Side-chain edits in a minibinder against an Imm33 domain protein

The starting design is a 90-residue helical minibinder that lays a loop and its second and third helices against an Imm33 domain-containing immunity protein from Actinomycetes. All structures and outcomes here come from computation rather than measurement, and real binding may differ.

Target sequence: MWFGDLAKAAIVSARVARDGVPAGWLYREDPDHDGDSGWRVFAGDESQEYVDDSANAAVVPLRDLIKAEPALEELFEAPSGSAFERGADGFVKAER

Starting design: MSARERARNGRRGEMNKETKIELLSANLEHHLEEIRRGEWEEVRRHVPADIAELRRKLEREKDPDYRRFLRRAIEAIARAYREKAAAEAQ

Co-folded model of the target and the binder:
Amino acid sequence: MWFGDLAKAAIVSARVARDGVPAGWLYREDPDHDGDSGWRVFAGDESQEYVDDSANAAVVPLRDLIKAEPALEELFEAPSGSAFERGADGFVKAER
Amino acid sequence: MSARERARNGRRGEMNKETKIELLSANLEHHLEEIRRGEWEEVRRHVPADIAELRRKLEREKDPDYRRFLRRAIEAIARAYREKAAAEAQ
């Protein structure tokens, strides 16, 4: 169903969406509308200045992020308030 | 800020408000296209309840910039829904 959780979109750093860097830091906020998954996805190497410029981010459906990196699917099931960080052996739960 | 610095500092990695609203607005435009392309039965099942939820969020929201975004979102989604319904009636 296109209104399912995977049809909703994340806000994604251009490092991940356009530069091909694997996701390394992601967290889920309360969605701001029905099309927003609440996920914010970053490479983890971005400066705050980079993050604060909307030209350096994109809107990407969760389905497309999962196609690029299937390991994200199980993370995207986590509730609002969750955060994950890429470690040496995969993603680990982190604090926001 | 690096992942290690975020964890040490407890930083939530938040975008500034202006940037976040710009990206949420882009996300809204993507969502409107999904409504326009969606199957009418699915759109009819979900969009009215979603509008109602947005109205409830607007009632609770105190930040004037987020309130403005929510009003815009409700109006845009309701308009897309009405246009979809009219197209399906033809």

The binder's loop makes backbone hydrogen bonds to target Y27, Q48 and D52. Its second helix crosses the strand residues I11, A57 and V59 of the target, and its third helix meets target W2 and the acidic loop around H33. Edits always refer to the binder, and each variant is built from the incumbent, the best design so far.

Set against the starting design, N27K+L54R is predicted to bind less well. Binder N27, in the second helix, rested on target H33 and V59, and L54, in the third, on H33. The variant has no reliable pose, so we cannot tell how either positive side chain would sit.

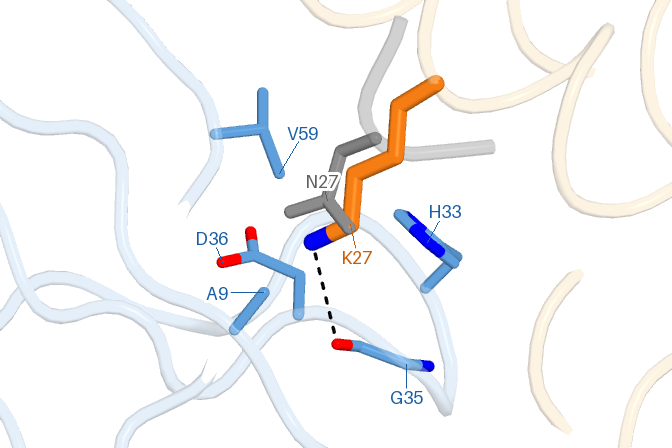
N27K, with the old side chain in gray, the new one in orange, and target residues including H33 and V59 in blue. Dashes in these pictures mark polar contacts in a single prediction; the text counts only contacts that most of the models share.

Given A3Q+L23V, we expect diminished binding. Position 3, in the first helix, hardly contacts the target either way. In the second helix, L23 covered target I11, S54 and A57, whereas valine no longer reaches I11. That lost hydrophobic contact is the likelier cost.

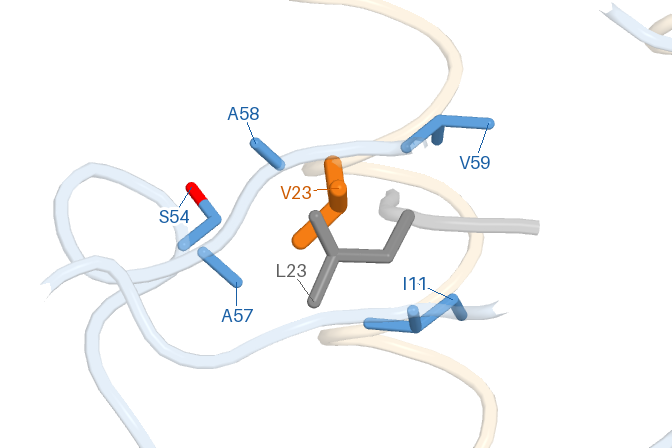
L23V beside target I11, S54 and A57.

With R12F+E22Y, the binder is modelled to hold the target more loosely. In the loop, R12 only grazed target W25 and Y27, while phenylalanine settles against W25, F42, G44, E46 and V51. In the second helix, however, tyrosine loses the hydrogen bond E22 made to target S54, and binder L23 also leaves S54. Extra packing in one place need not improve the whole.

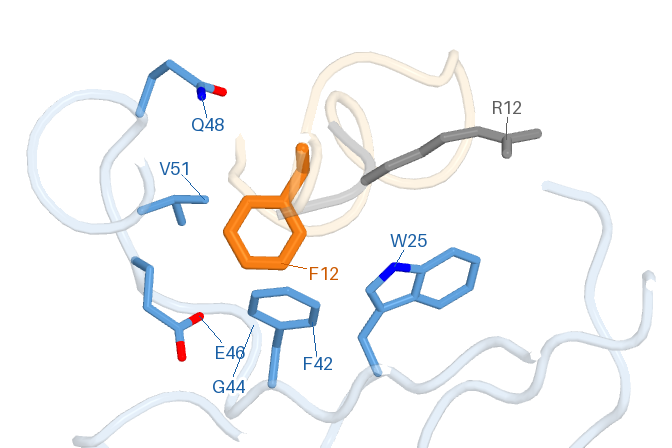
R12F near target W25, F42 and V51, with the old binder laid onto the new pose.

The predicted change in binding for N16R+E34Y is a decrease. Loop residue N16 lay against target D52 with a backbone hydrogen bond, and E34, in the second helix, skimmed target W2. No dependable pose emerges, so contacts cannot explain the decline.

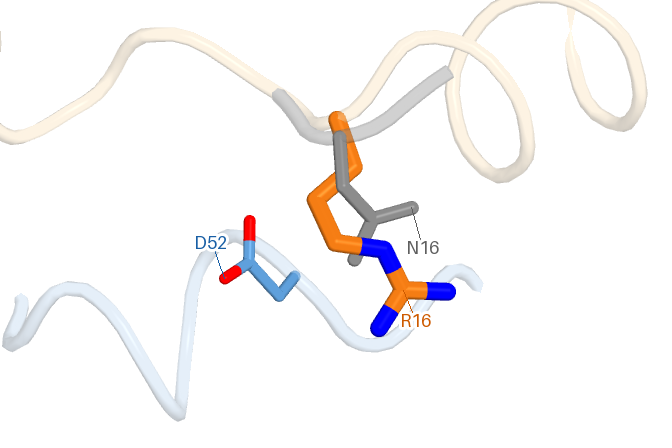
N16R beside target D52.

Through H31Y+D50N, predicted affinity rises, and this variant becomes the incumbent. In the second helix, tyrosine keeps the histidine's contacts with target F3, H33, D34 and G35 and adds W2, an aromatic partner for its larger ring. In the third helix, asparagine still touches target D34 without putting a negative charge beside it. Either edit could contribute.

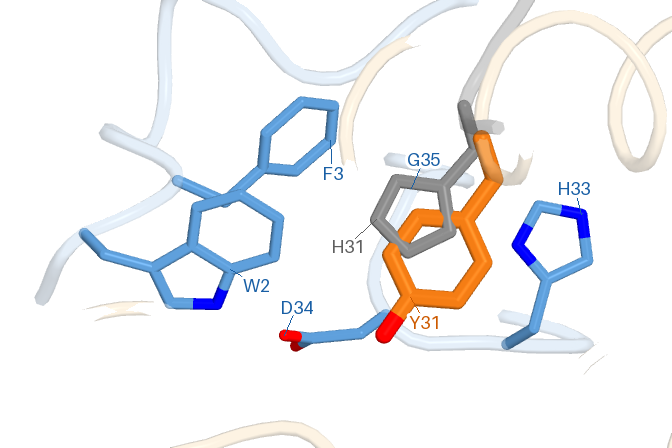
H31Y among target W2, F3, H33, D34 and G35.

Compared with the new incumbent, N27L+E53R is predicted to be far superior, and both edits carry forward. Where N27 touched target H33 and V59, leucine fits against A9, I11, D36 and V59, a mostly nonpolar patch that suits a hydrocarbon side chain. In the third helix, E53 had no lasting contact, but arginine forms a salt bridge with target D34. Better packing and charge pairing plausibly both help, though contacts also change elsewhere, with the binder's first residues reaching target E95.

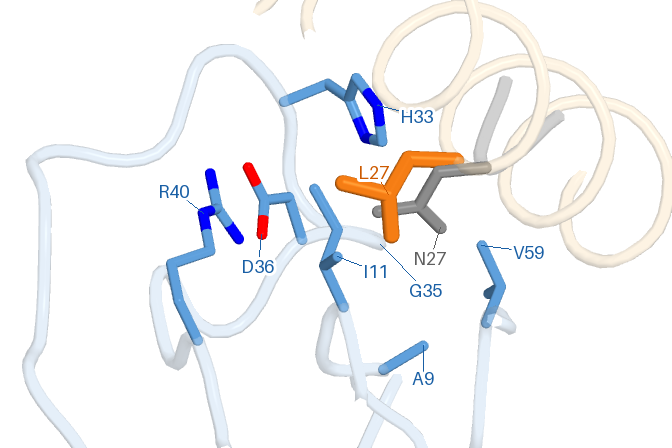
N27L among target A9, I11, D36 and V59.

Given E14D+K57Y, expected binding is greatly diminished. In the loop, aspartate keeps the backbone hydrogen bond to target Q48 and pairs with R96. In the third helix, tyrosine gives up K57's salt bridge to target D32 and only brushes P31 and D32. The pose shifts, perhaps because that charge pair helped anchor it.

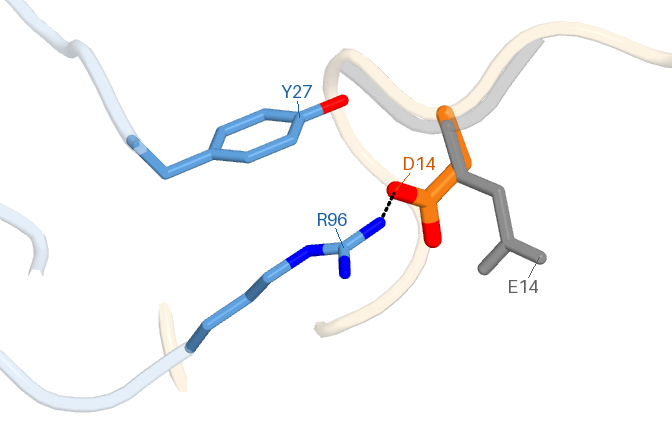
E14D near target Y27 and R96.

T19F+A26Y, both in the second helix, should bind much more loosely, according to the prediction. T19 hydrogen-bonded to the backbone of target D52 and nestled against D52, D53 and S54, while A26 just reached target V59. No pose can be trusted, but phenylalanine has no hydroxyl for that bond, and large rings may crowd both sites.

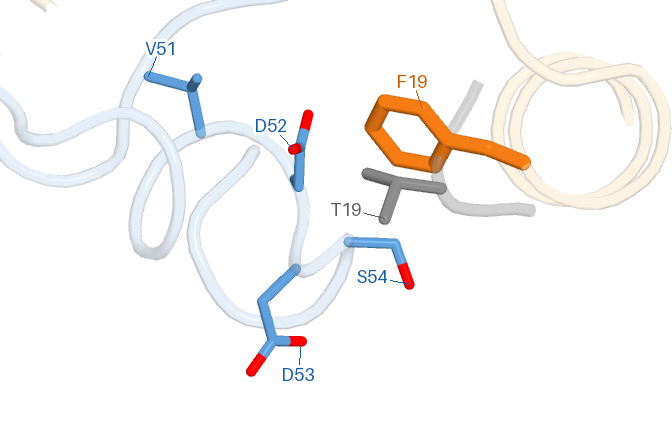
T19F beside target D52, D53 and S54.

For the loop edits E14Y+M15V, the computed result is a large decrease in binding. Tyrosine keeps the backbone bond to target Q48 and adds packing on Y27. Valine gives up methionine's contacts with target I11 and V51 for R40, F42 and a backbone bond to Y27. The loop appears to be reseated, and its new contacts evidently do not compensate.

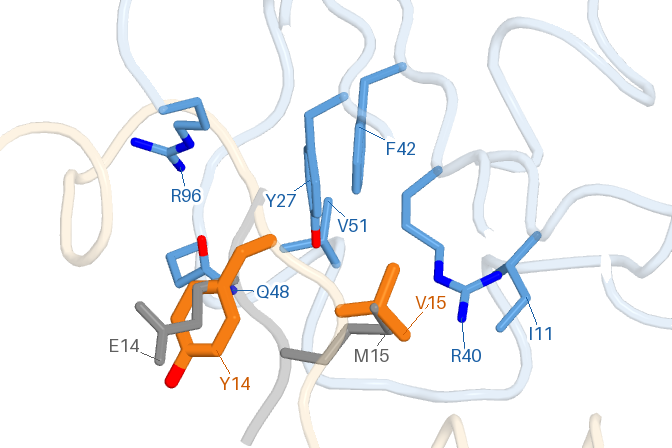
E14Y+M15V among target I11, Y27, F42, Q48 and V51.

With H30F+N50D, modelled affinity rises, giving a new incumbent. In the second helix, H30 touched target A9 and G35 and hydrogen-bonded to the backbone of A7. Phenylalanine trades that bond for broader nonpolar packing on F3, A9, G35, V59 and P61. Position 50 returns to aspartate, keeping its contacts with target H33 and D34 but restoring the like-charge pairing. The ring is the more plausible source of the gain, and an acid at 50 is evidently tolerable.

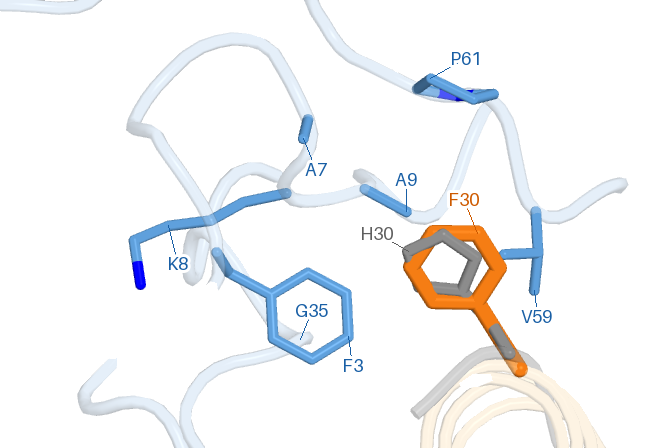
H30F among target F3, A9, G35, V59 and P61.

Set against this incumbent, R12E+K57I is predicted to be far inferior. By now, binder R12 lies on target W25, with a backbone hydrogen bond to it and a salt bridge to E85, while K57 pairs with target D30 and D32. The variant finds no convincing pose. Reversing one charge and removing the other probably undoes attraction at both ends of the site.

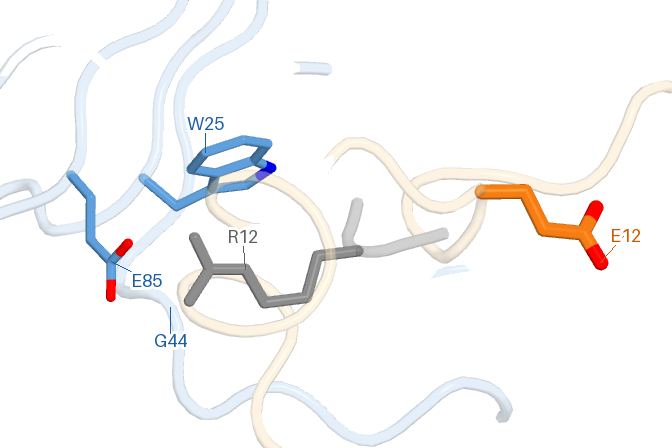
R12E near target W25 and E85, with the variant laid onto the earlier design's pose.

Given L24F+E42D, we expect weaker binding. In the second helix, phenylalanine presses on target I11 and D32, which leucine only grazed, and in the third, aspartate keeps E42's contact with target W2. But binder K20 loses its salt bridge to target E29, and T19 leaves D53, so the added bulk may disturb nearby contacts.

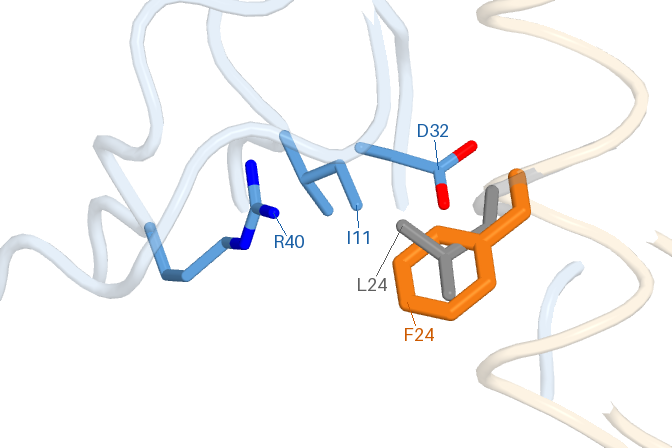
L24F near target I11, D32 and R40.

E22K+R53M is modelled to bind much more loosely. Lysine still touches target S54 but lacks the glutamate's hydrogen bond, as tyrosine did earlier. Methionine loses the salt bridge to target D34 and makes only glancing contact with P31, D32 and H33. Each edit removes a polar interaction, and their costs cannot be separated.

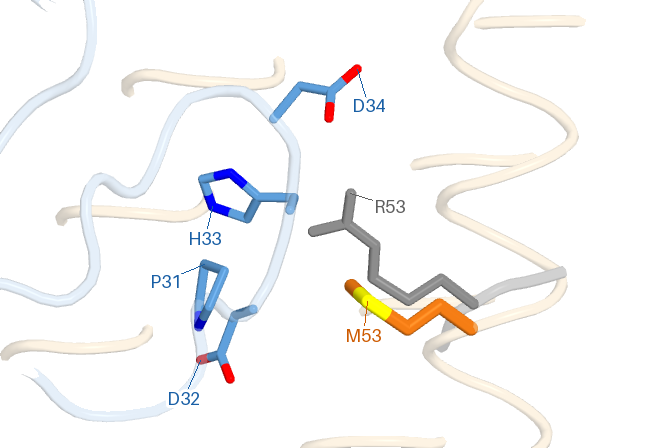
R53M beside target P31, D32, H33 and D34.

The predicted effect of L27F+F30L is a steep decrease in binding. L27 and F30 together covered target A9 and V59, with leucine extending to I11 and phenylalanine to F3 and P61. The swap leaves no reliable pose. Since the composition is unchanged, shape and placement seem to matter as well as hydrophobicity.

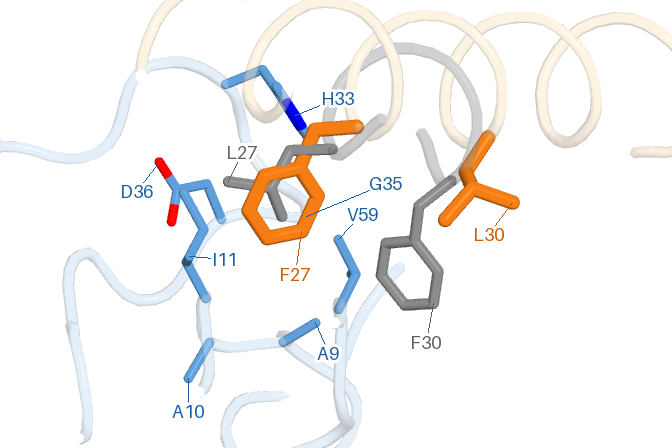
L27F+F30L near target A9, I11 and V59.

Through R12M+L23F, computed affinity falls sharply. Methionine stays on target W25 but loses R12's backbone bond and its salt bridge to E85. Phenylalanine touches the same I11, S54 and A57 as leucine, while binder M15 loses target I11 and T19 loses D53. Lost charge pairing and crowding are both possible causes.

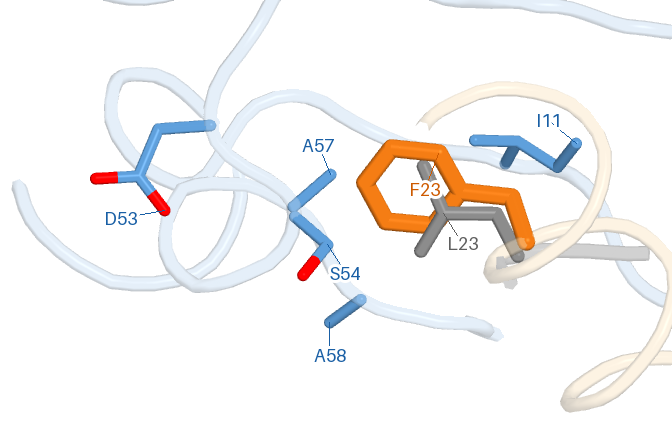
L23F beside target I11, S54 and A57.

Compared with the incumbent, R12H+L23F is predicted to be much worse. Histidine abandons target W25 and E85 and only brushes Q48, and binder G13 loses its backbone bond to Y27. Phenylalanine adds target A58 to leucine's contacts. Because this variant and the previous one both replace R12 and carry L23F, neither edit is isolated.

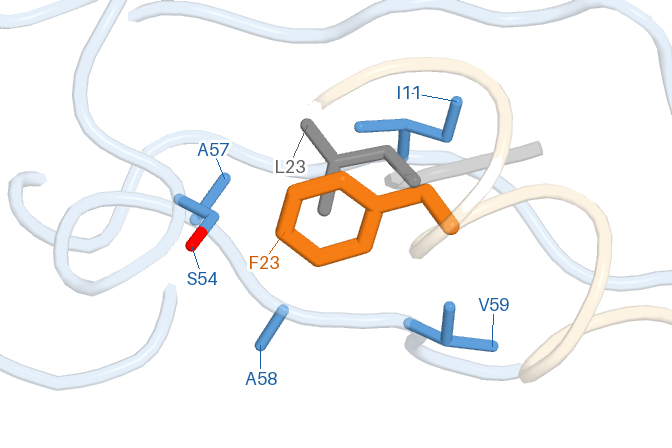
L23F beside target I11, S54, A57 and A58.

Given T19V+E34Q, expected binding is diminished. Valine is close to threonine in shape and keeps the packing on target D52, D53 and S54, but cannot hydrogen-bond to the backbone of D52. Glutamine keeps target F3 but loses E34's contact with W2. The threonine hydroxyl probably matters, though it is not tested alone.

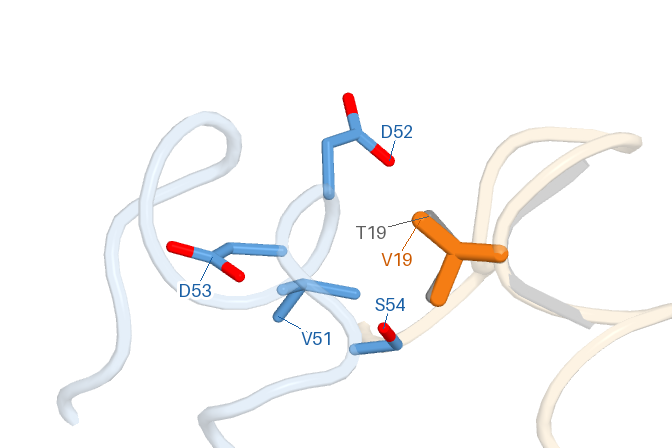
T19V beside target D52, D53 and S54.

With E14V+Y31F, the predicted hold on the target is far looser. Valine keeps the backbone bond to target Q48 but loses the salt bridge E14 now makes with R96. Phenylalanine stays on target H33 and D34 and adds G35, but lets go of W2 and F3. Binder R12 also loses its packing on W25 and its pairing with E85, so the damage seems to be spread across the interface.

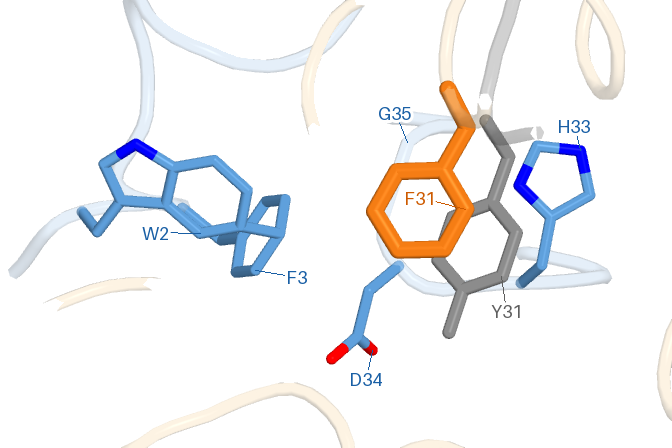
Y31F among target W2, F3, H33, D34 and G35.

For M15Y+H46K, predicted binding is essentially unchanged, and the incumbent stays. Tyrosine keeps methionine's contacts with target I11 and V51 and adds F42 and A57, while lysine, in the third helix, rests on target W2 as histidine did. Several of the loop's hydrogen bonds are exchanged for others, so gains and losses may cancel.

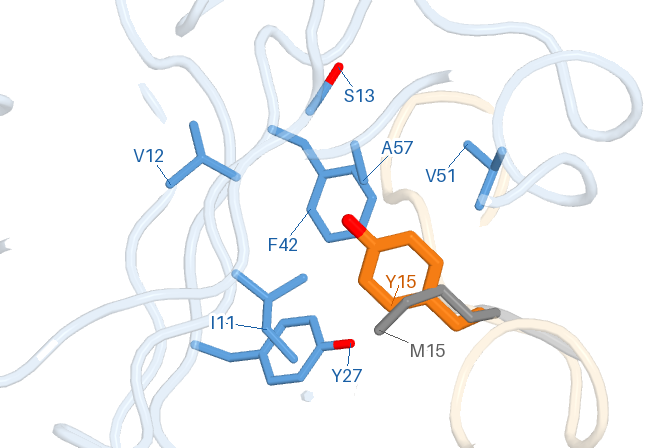
M15Y among target I11, F42, V51 and A57.

The best design overall carries N27L+H30F+H31Y+E53R, with position 50 back at its original aspartate. It is predicted to bind far better than the start, through a confidently modelled interface.

Final design: MSARERARNGRRGEMNKETKIELLSALLEFYLEEIRRGEWEEVRRHVPADIARLRRKLEREKDPDYRRFLRRAIEAIARAYREKAAAEAQ

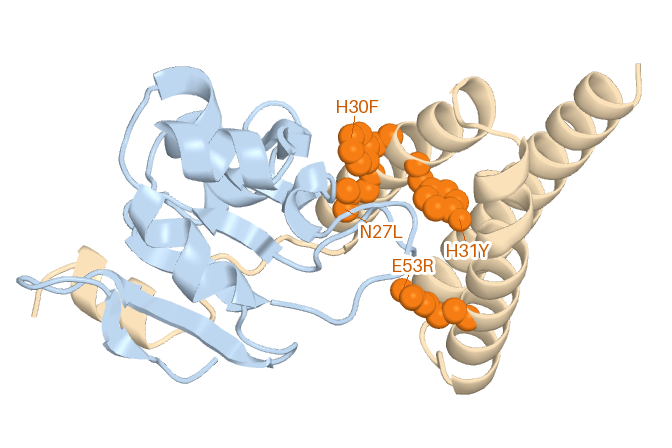
The final complex, with the target in pale blue, the binder in pale orange, and side chains that differ from the start as orange spheres.

What does this target want? Since the edits came in pairs, preferences at single positions are inferences. The predictions favor a hydrophobic face on the binder's second helix, with leucines at 23 and 27 over target I11, A57 and V59, phenylalanine at 30 between target F3 and P61, and tyrosine at 31 reaching target W2 and F3. Around it they favor complementary charges: binder R53 and K57 against the target's acidic D30, D32 and D34, R12 against E85, K20 against E29, and E14 against R96. They also favor keeping the hydrogen bonds from binder T19 to the backbone of target D52 and from E22 to S54, along with a long nonpolar or aromatic side chain at 15 to reach target I11 and V51.

The predictions argue against removing those charges or hydrogen bonds, shortening binder positions 15 or 23 to valine, exchanging the side chains at 27 and 30, or placing aromatic rings at 19, 23, 24 or 26. More contact alone does not reliably improve predicted binding, and the favored side chains match the target's local shape and charge.